The site on this Cyanovirin-N domain-containing protein, from Herpotrichiellaceae, asks a binder to handle several kinds of chemistry at once. A short helix mixes aromatic rings with small polar side chains, the loop after it exposes backbone groups and an aspartate, and nearby strands offer an open edge and charges of both signs. A nanobody has to cover the nonpolar patches while finding partners for the polar groups it buries.

Target sequence: MVRLRLTNNQTGHGVNAEIPLVNHQQPISQFYASSFDSSGKFMINAAELTADFQGVEVVVNAGGQSVTLTTNQNSKQFNGLVDAAHGSILARKA

Starting nanobody: QVQLVESGGGSVQAGGSLRLSCAASGVTGILTSMGWFRQAPGKQREFVAAIKIDNGITYYADSVKGRFTITRDNAKNTMYLQMDSLKPEDTAVYYCNAAVKSSSGIIRAYWGQGTQVTVSS

Predicted starting complex, target first:
């Protein structure tokens, strides 16, 4: 497991979840659906590894953008706000 | 330990209906959402439907809107997926999903073992 926080820095709202280290994409909705707004959107602009990320690579795909987080680069921003509700996460040992 | 048990899968002809059930037990945190995902052979697991536990708001994939209905029995931690107007492309293993928030605010997702749905043309 790696701990991944997805955040909207404009509102200060962030959601932290434990993500299995598997070698296939996992829908964001399987971890974060409780954070979707009433229209079914999950607006974020940042991703951060918060625990258990030694030797880990995490790719977050959202809104047509992709950020890659690693042990040494454990915080990334998207280019603006993106809707992550249909996005995916790939988390693996590197 | 959280356990999710699906039931209600089977084979039907196109245009038919099925109702899936998912019973959750062993929940020690706050159950925040439940949902259904499906996986067809050779494809990635995809979102089907979800319900937020606190306010009952439901979400559906575009491919199932108007045909599928997710509901929950508040008394039993049991969720249902009514599937109407089934199409061959709905053929997949359907998985129950639950998200549980710990006292420290960390969300963990849990899965059932899946139930097969097969829709014949």
């Amino acid at each position: 497991m790696v701990r991944l926080r997805l955040t909207n820095n404009q509102t200060g709202h962030g959601v932290n979840a434990e993500i299995p280290l598997v070698n296939h994409q996992q829908p964001i909705s399987q971890f974060y659906a409780s954070s979707f707004d009433s229209s079914g959107k999950f607006m974020i602009n940042a991703a951060e590894l918060t625990a258990d990320f030694q030797g880990v690579e995490v790719v977050v795909n959202a809104g047509g953008q992709s950020v890659t987080l690693t042990t040494n680069q454990n915080s990334k921003q998207f280019n603006g706000l993106v809707d992550a509700a249909h996005g995916s996460i790939l988390a693996r040992k590197a | 330990q959280v356990q999710l048990v699906e039931s209600g899968g089977g084979s039907v002809q196109a245009g038919g209906s099925l109702r899936l059930s998912c019973a959750a037990s062993g929940v020690t945190g706050i159950l925040t959402s439940m949902g259904w995902f499906r996986q067809a052979p050779g494809k990635q697991r995809e979102f089907v439907a979800a319900i937020k536990i606190d306010n009952g708001i439901t979400y559906y994939a575009d491919s199932v809107k108007g045909r599928f209905t997710i509901t929950r029995d508040n008394a039993k931690n049991t969720m249902y997926l009514q599937m109407d107007s089934l199409k061959p492309e709905d053929t997949a293993v359907y998985y129950c999903n639950a998200a549980v928030k710990s006292s420290s605010g960390i969300i963990r997702a849990y899965w059932g073992q899946g139930t097969q749905v097969t829709v014949s043309s």

Numbering runs sequentially along each chain and follows no antibody scheme. All structures and binding effects here are model predictions, and none is an experimental finding.

In the starting model, the binder's CDR3 pairs with the target strand at N16 to E18, its CDR1 meets the helix at S34, and its CDR2 reaches the loop from F36 to G40. Framework aromatics cover the target's P27, S29 and Q30. Each mutant is made from the best design so far and compared with it.

## Mutant 1: positions 97 and 105

Two CDR3 replacements, N to F at position 97 and G to R at position 105, are strongly disfavored by the calculation. Binder N97 lies against target Q30 and hydrogen bonds to its backbone, which a phenyl ring cannot do. Binder G105 only grazes target N16, but arginine adds bulk and restricts the backbone. The mutant has no reliable pose, and either change could be responsible.

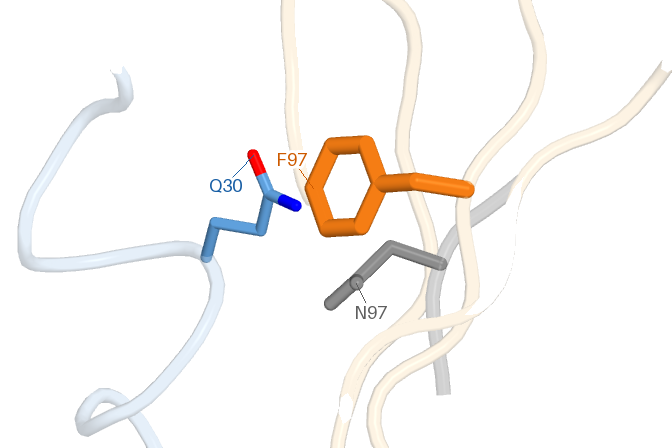
N to F at position 97 beside target Q30, with the old side chain gray, the new one orange and target residues blue. Dashes in these pictures mark polar contacts in a single prediction; the text counts only contacts that most of the models share.

## Mutant 2: positions 59 and 106

Y to W at position 59 in CDR2, with I to V at position 106 in CDR3, is predicted to weaken binding. The tryptophan keeps the tyrosine's contacts with target F36, G40 and the D37 backbone and adds A33, but loses the hydrogen bond to the F36 backbone. Binder K52 loses its bond there too, and binder N97 draws back from target Q30. The valine gives up target N16. The larger ring may fit the loop's backbone less well, though its effect is not isolated.

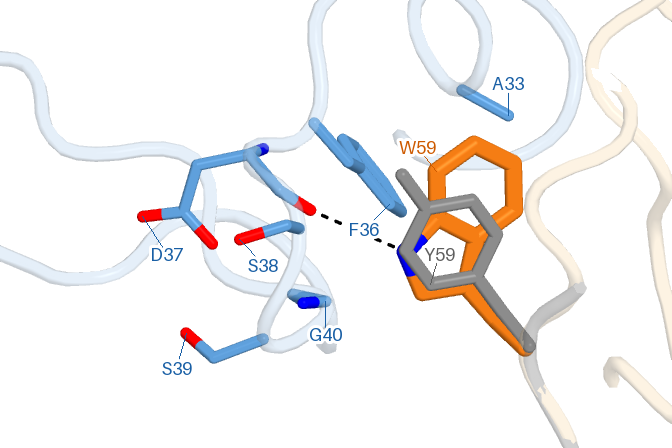
Y to W at position 59, with target A33 and the loop from F36 to G40.

## Mutant 3: positions 33 and 106

This mutant pairs S to N at position 33 in CDR1 with I to Y at position 106, and is predicted to bind far more weakly. Binder S33 normally rests against target S34, and binder I106 lies across target R3 and N16 to E18. Both replacements enlarge a side chain already in contact, so crowding is plausible, but the model settles on no pose that could show it.

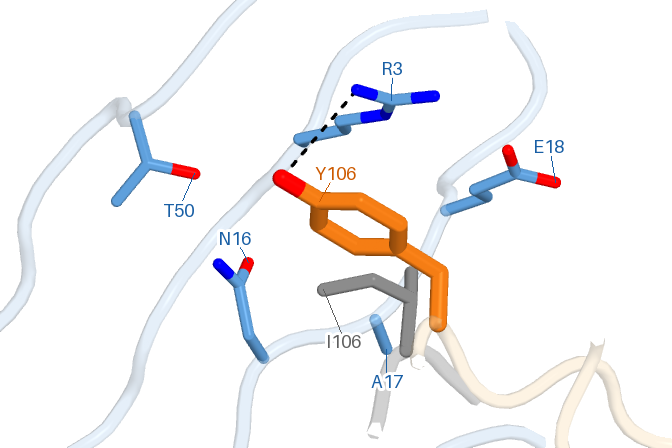
I to Y at position 106, with target R3, N16, A17, E18 and T50.

## Mutant 4: positions 57 and 106

I to D at position 57 in CDR2, together with I to V at position 106, is predicted to improve binding. The aspartate only brushes target S38, where the isoleucine made real contact, and the valine keeps target R3, A17 and E18 while releasing N16. These reduced contacts do not explain the gain, although a carboxylate may suit a polar rim better than a hydrocarbon. Both replacements are carried forward in the best design so far.

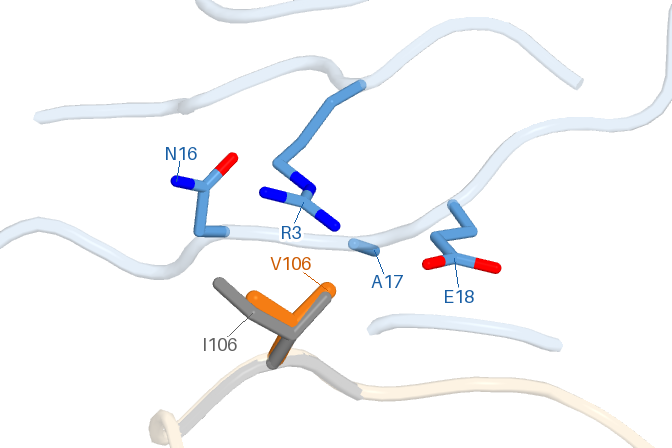
I to V at position 106, with target R3, N16, A17 and E18.

## Mutant 5: position 106

On its own, V to M at position 106 is predicted to impair binding severely. The valine's fit against target R3, A17 and E18 gives way to an uncertain pose. Valine and isoleucine branch at the beta carbon and favor an extended backbone, whereas methionine is long and flexible. I would infer that this position needs a compact strand-forming residue, which also fits the result with tyrosine.

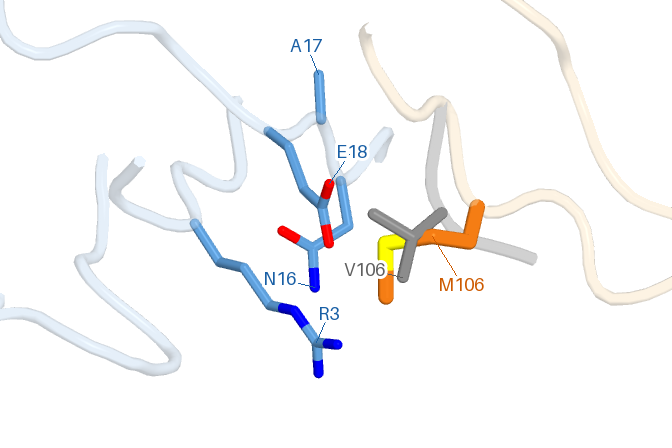
V to M at position 106, with target R3 and the strand from N16 to E18.

## Mutant 6: positions 33 and 107

The calculation strongly disfavors S to L at position 33 combined with I to T at position 107 in CDR3. Binder I107 pairs backbone to backbone with target N16 and E18 and covers A17. Threonine could keep that pairing but offers less nonpolar surface, while leucine brings bulk up against target S34. With no dependable pose, the two effects cannot be separated.

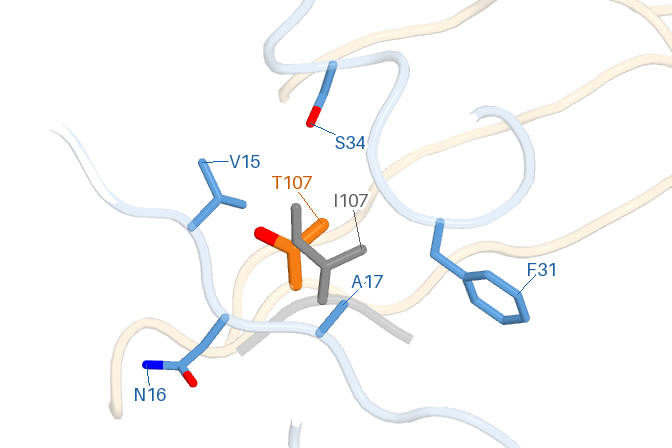
I to T at position 107, with target V15, N16, A17, F31 and S34.

## Mutant 7: positions 59 and 109

Y to R at position 59, with A to T at position 109 in CDR3, is predicted to weaken binding greatly. The arginine still touches target F36, but trades G40 and the D37 backbone for a hydrogen bond to the A33 backbone. The threonine only skims target Q30 and F31, where alanine sat against F31. Binder F37, F47 and K52 also lose their hold on target P27, S29 and the S34 backbone, respectively, suggesting that the whole face sits less well.

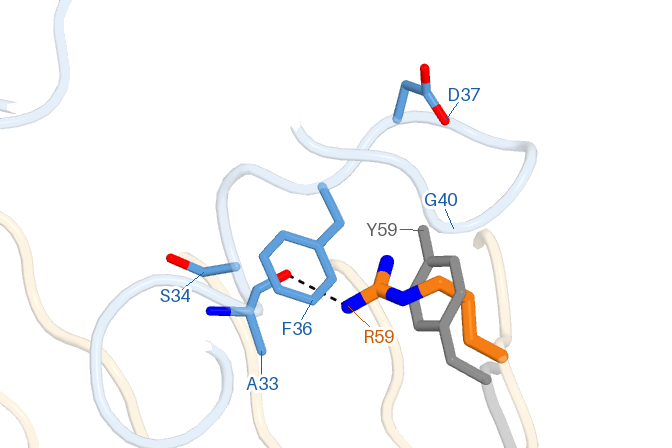
Y to R at position 59, with target A33, S34, F36, D37 and G40.

## Mutant 8: positions 105 and 107

With G to L at position 105 and I to T at position 107, the nanobody is predicted to bind much more weakly. The model cannot place it with any certainty. Both replacements fall in the CDR3 segment along target N16 to E18, where losing glycine's flexibility or isoleucine's cover of A17 could upset the pairing. Threonine has now appeared in two poor mutants, though never alone.

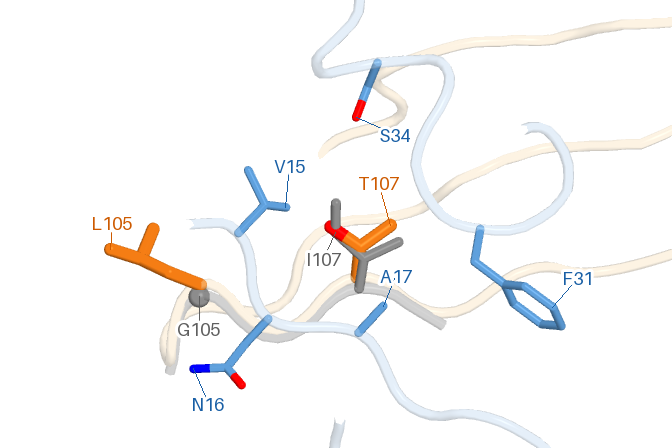
I to T at position 107 and G to L at position 105, with target V15 to A17, F31 and S34.

## Mutant 9: position 99

A single CDR3 replacement, A to L at position 99, is predicted to strengthen binding. The alanine hardly reaches target F31, whereas the leucine lies against F31, Y32 and A33, probably filling a nonpolar gap over the helix. Binder T32 regains its starting hydrogen bond to target S34, while binder K52 loses its bond to the S34 backbone and binder N97 eases off target Q30. This mutant becomes the best design so far.

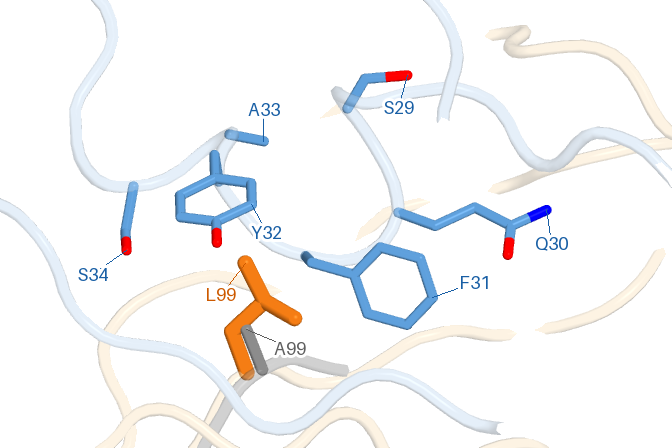
A to L at position 99, with the target helix from S29 to S34.

## Mutant 10: positions 33 and 99

S to A at position 33 and L to P at position 99 together leave predicted binding about unchanged. The proline makes only glancing contact with target Q30 and F31, as does the alanine with target A33 and S34. Binder K52 and N97 recover the contacts they just lost, and binder T32 loses its hydrogen bond. Those recoveries, or the alanine itself, may offset the missing leucine. Neither replacement is kept.

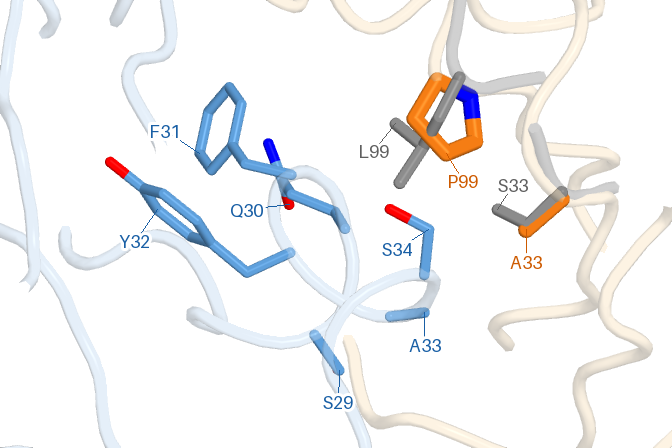
L to P at position 99 and S to A at position 33, with target S29 to S34.

## Mutant 11: positions 97 and 108

In CDR3, N to S at position 97 with R to L at position 108 is strongly disfavored by the calculation, and no convincing pose emerges. Binder N97 touches target Q30 only lightly by now, but binder R108 forms a salt bridge with target E18. Leucine would leave that carboxylate without its partner, which makes it the likelier cause, though the serine may contribute.

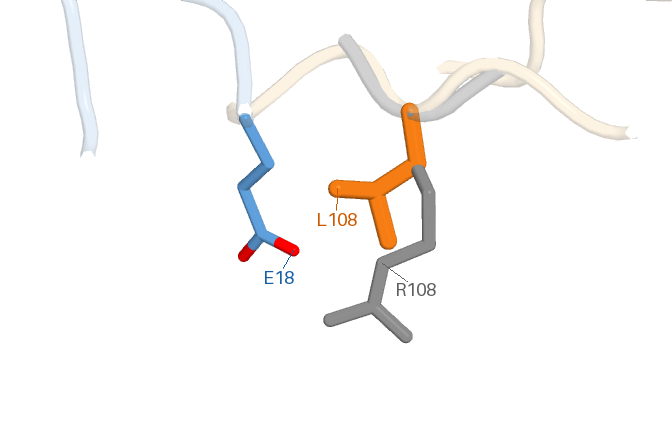
R to L at position 108 near target E18, with the mutant laid onto the earlier design's pose.

## Mutant 12: positions 52 and 99

K to T at position 52 in CDR2, plus L to I at position 99, is predicted to impair binding greatly. The nanobody docks differently: the threonine hydrogen bonds to target H24, and the isoleucine meets target Q26 and P27 instead of F31 to A33. The lysine had reached past target S34 to the F36 backbone. Threonine is probably too short for that, and losing this anchor may help explain the move.

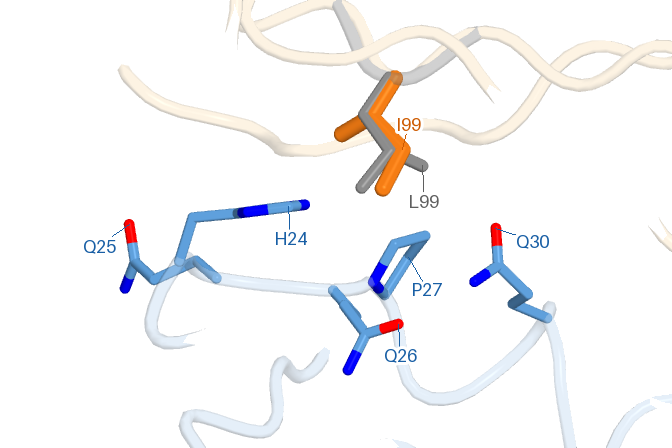
L to I at position 99, with target H24 to P27 and Q30, and the old binder laid onto the new pose.

## Mutant 13: positions 33 and 52

The mutant carrying S to L at position 33 and K to H at position 52 is predicted to bind far more weakly. The new leucine touches target A33 as well as S34, and the histidine stays against S34 but misses the F36 backbone. Binder Y59 also lets go of target F36, and binder L99 shifts from target Y32 toward S34. Extra contact on the helix seems to come at the expense of the loop.

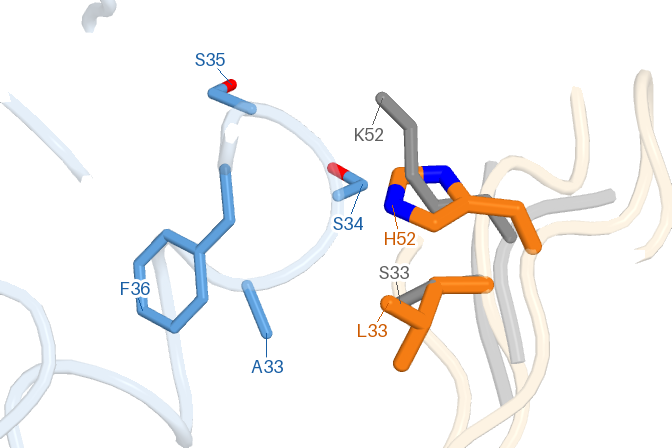
K to H at position 52 and S to L at position 33, with target A33 to F36.

## Mutant 14: position 32

T to Y at position 32 in CDR1, made alone, is predicted to weaken binding sharply. The threonine hydrogen bonds to target S34 at short range. Tyrosine also has a hydroxyl, but holds it at the far end of a rigid ring, probably overshooting the serine and crowding the helix. The model finds no trustworthy arrangement for this complex.

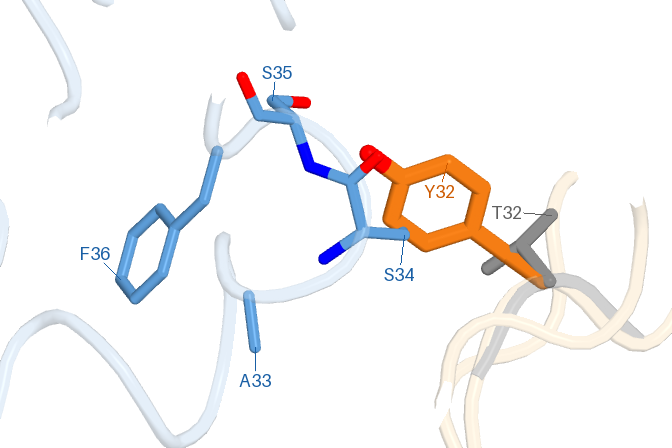
T to Y at position 32 near target A33 to F36, with the mutant laid onto the earlier design's pose.

## Mutant 15: position 33

The calculation strongly disfavors S to R at position 33, and the pose becomes uncertain. Serine fits directly against target S34, where a long, charged side chain would presumably find neither room nor a partner. This isolated replacement supports a size limit, one that the mutants with asparagine and leucine here also suggest.

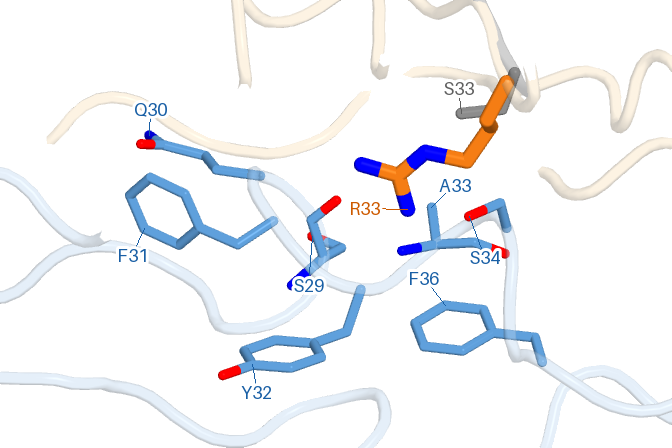
S to R at position 33 near target S29 to S34 and F36, with the mutant laid onto the earlier design's pose.

## Mutant 16: positions 30 and 33

Two CDR1 replacements, I to T at position 30 and S to A at position 33, give a mutant predicted to bind more tightly. Binder position 30 has no lasting target contact before or after, and the alanine rests against target S34 just as the serine did. The contacts therefore leave the gain unexplained. Alanine may spare the cost of burying a hydroxyl, or threonine may help the loop indirectly. Both enter the best design so far.

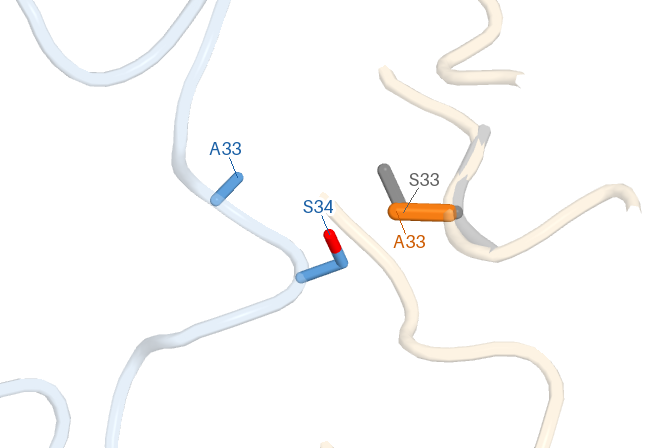
S to A at position 33, with target A33 and S34.

## Mutant 17: position 99

L to I at position 99, this time alone, is predicted to impair binding. The isoleucine keeps target F31 and A33 but exchanges Y32 for Q30. Since the two side chains are isomers, shape is the likely reason: leucine branches farther from the backbone and seems better placed to reach the tyrosine.

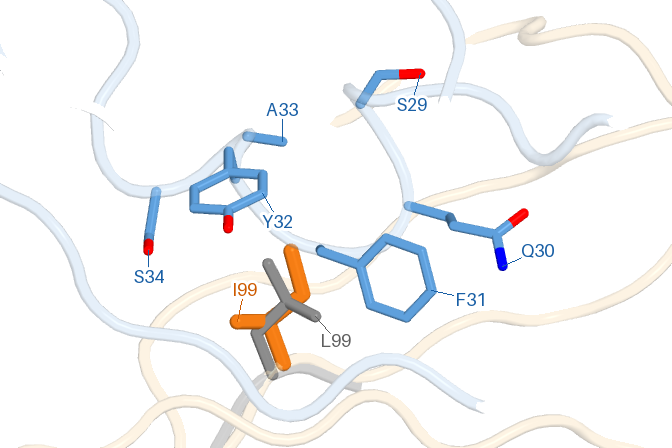
L to I at position 99, with the target helix from S29 to S34.

## Mutant 18: positions 99 and 107

L to Y at position 99 with I to G at position 107 is predicted to weaken binding drastically, leaving no well-defined complex. Tyrosine may be too large for the space over target F31 to A33. Glycine removes the side chain covering target A17 and could loosen the backbone that pairs with N16 and E18. Either might be enough.

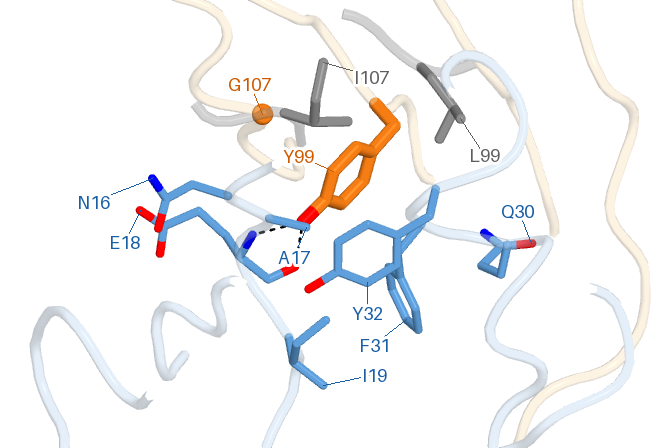
L to Y at position 99 and I to G at position 107, with target N16 to I19 and Q30 to Y32.

## Mutant 19: positions 52 and 59

In CDR2, K to N at position 52 with Y to R at position 59 is heavily disfavored by the calculation. The shorter asparagine bonds to the target's S34 backbone instead of F36. The arginine lies against target F36 and G40 but lacks the tyrosine's hydrogen bonds to the F36 and D37 backbone. Binder N97 also loses its backbone bond to target Q30, and binder L99 loses target Y32. Covering the loop apparently does not make up for leaving its backbone unpaired.

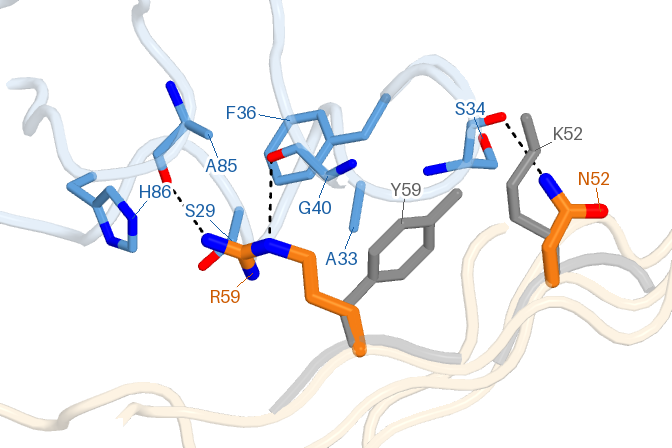
Y to R at position 59 and K to N at position 52, with target residues including S34, F36 and G40.

## What this target asks of a binder

The best design overall is mutant 16, which has a confidently modelled interface and is predicted to bind far more tightly than the start. It carries I to T at position 30, S to A at position 33, I to D at position 57, A to L at position 99 and I to V at position 106.

Final nanobody: QVQLVESGGGSVQAGGSLRLSCAASGVTGTLTAMGWFRQAPGKQREFVAAIKIDNGDTYYADSVKGRFTITRDNAKNTMYLQMDSLKPEDTAVYYCNALVKSSSGVIRAYWGQGTQVTVSS

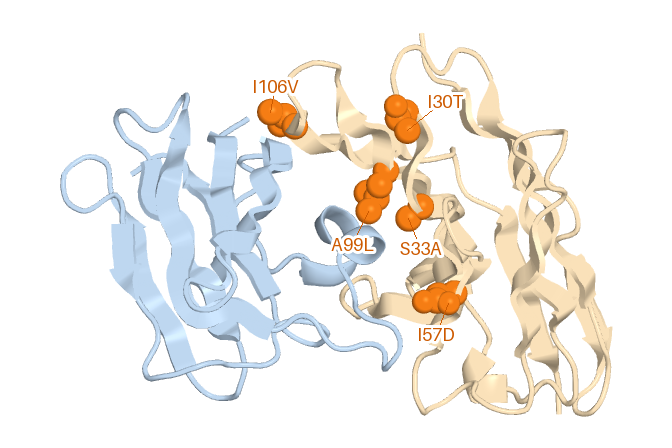
The whole final complex, with the target pale blue, the binder pale orange and side chains that differ from the start as orange spheres.

At the helix, the predictions favor small binder residues, T32 and A33, against target S34, and a leucine at binder position 99 over target F31 to A33. That leucine is the only gain traced to a single replacement, although proline paired with alanine at 33 does about as well as leucine with serine. Binder N97 bonds to the target's Q30 backbone and binder A109 touches target F31, while the untested framework residues F37, F47 and W111 cover target P27, S29 and Q30.

At the loop, the predictions favor keeping binder K52 and Y59, whose polar tips reach the backbone of target F36 and D37. Along the strand, they favor compact, branched V106 and I107 in the binder, with R108 opposite target E18. The evidence for positions 52, 59, 107 and 108 comes only from paired replacements, as does that for the polar T30 and D57 outside the main contacts.

The clearest things to avoid, by these calculations, are bulk at binder positions 32 and 33, a long side chain at 106, and isoleucine in place of leucine at 99. Added surface looks useful where there is a gap to fill, and costly where it displaces hydrogen bonds to the target's backbone.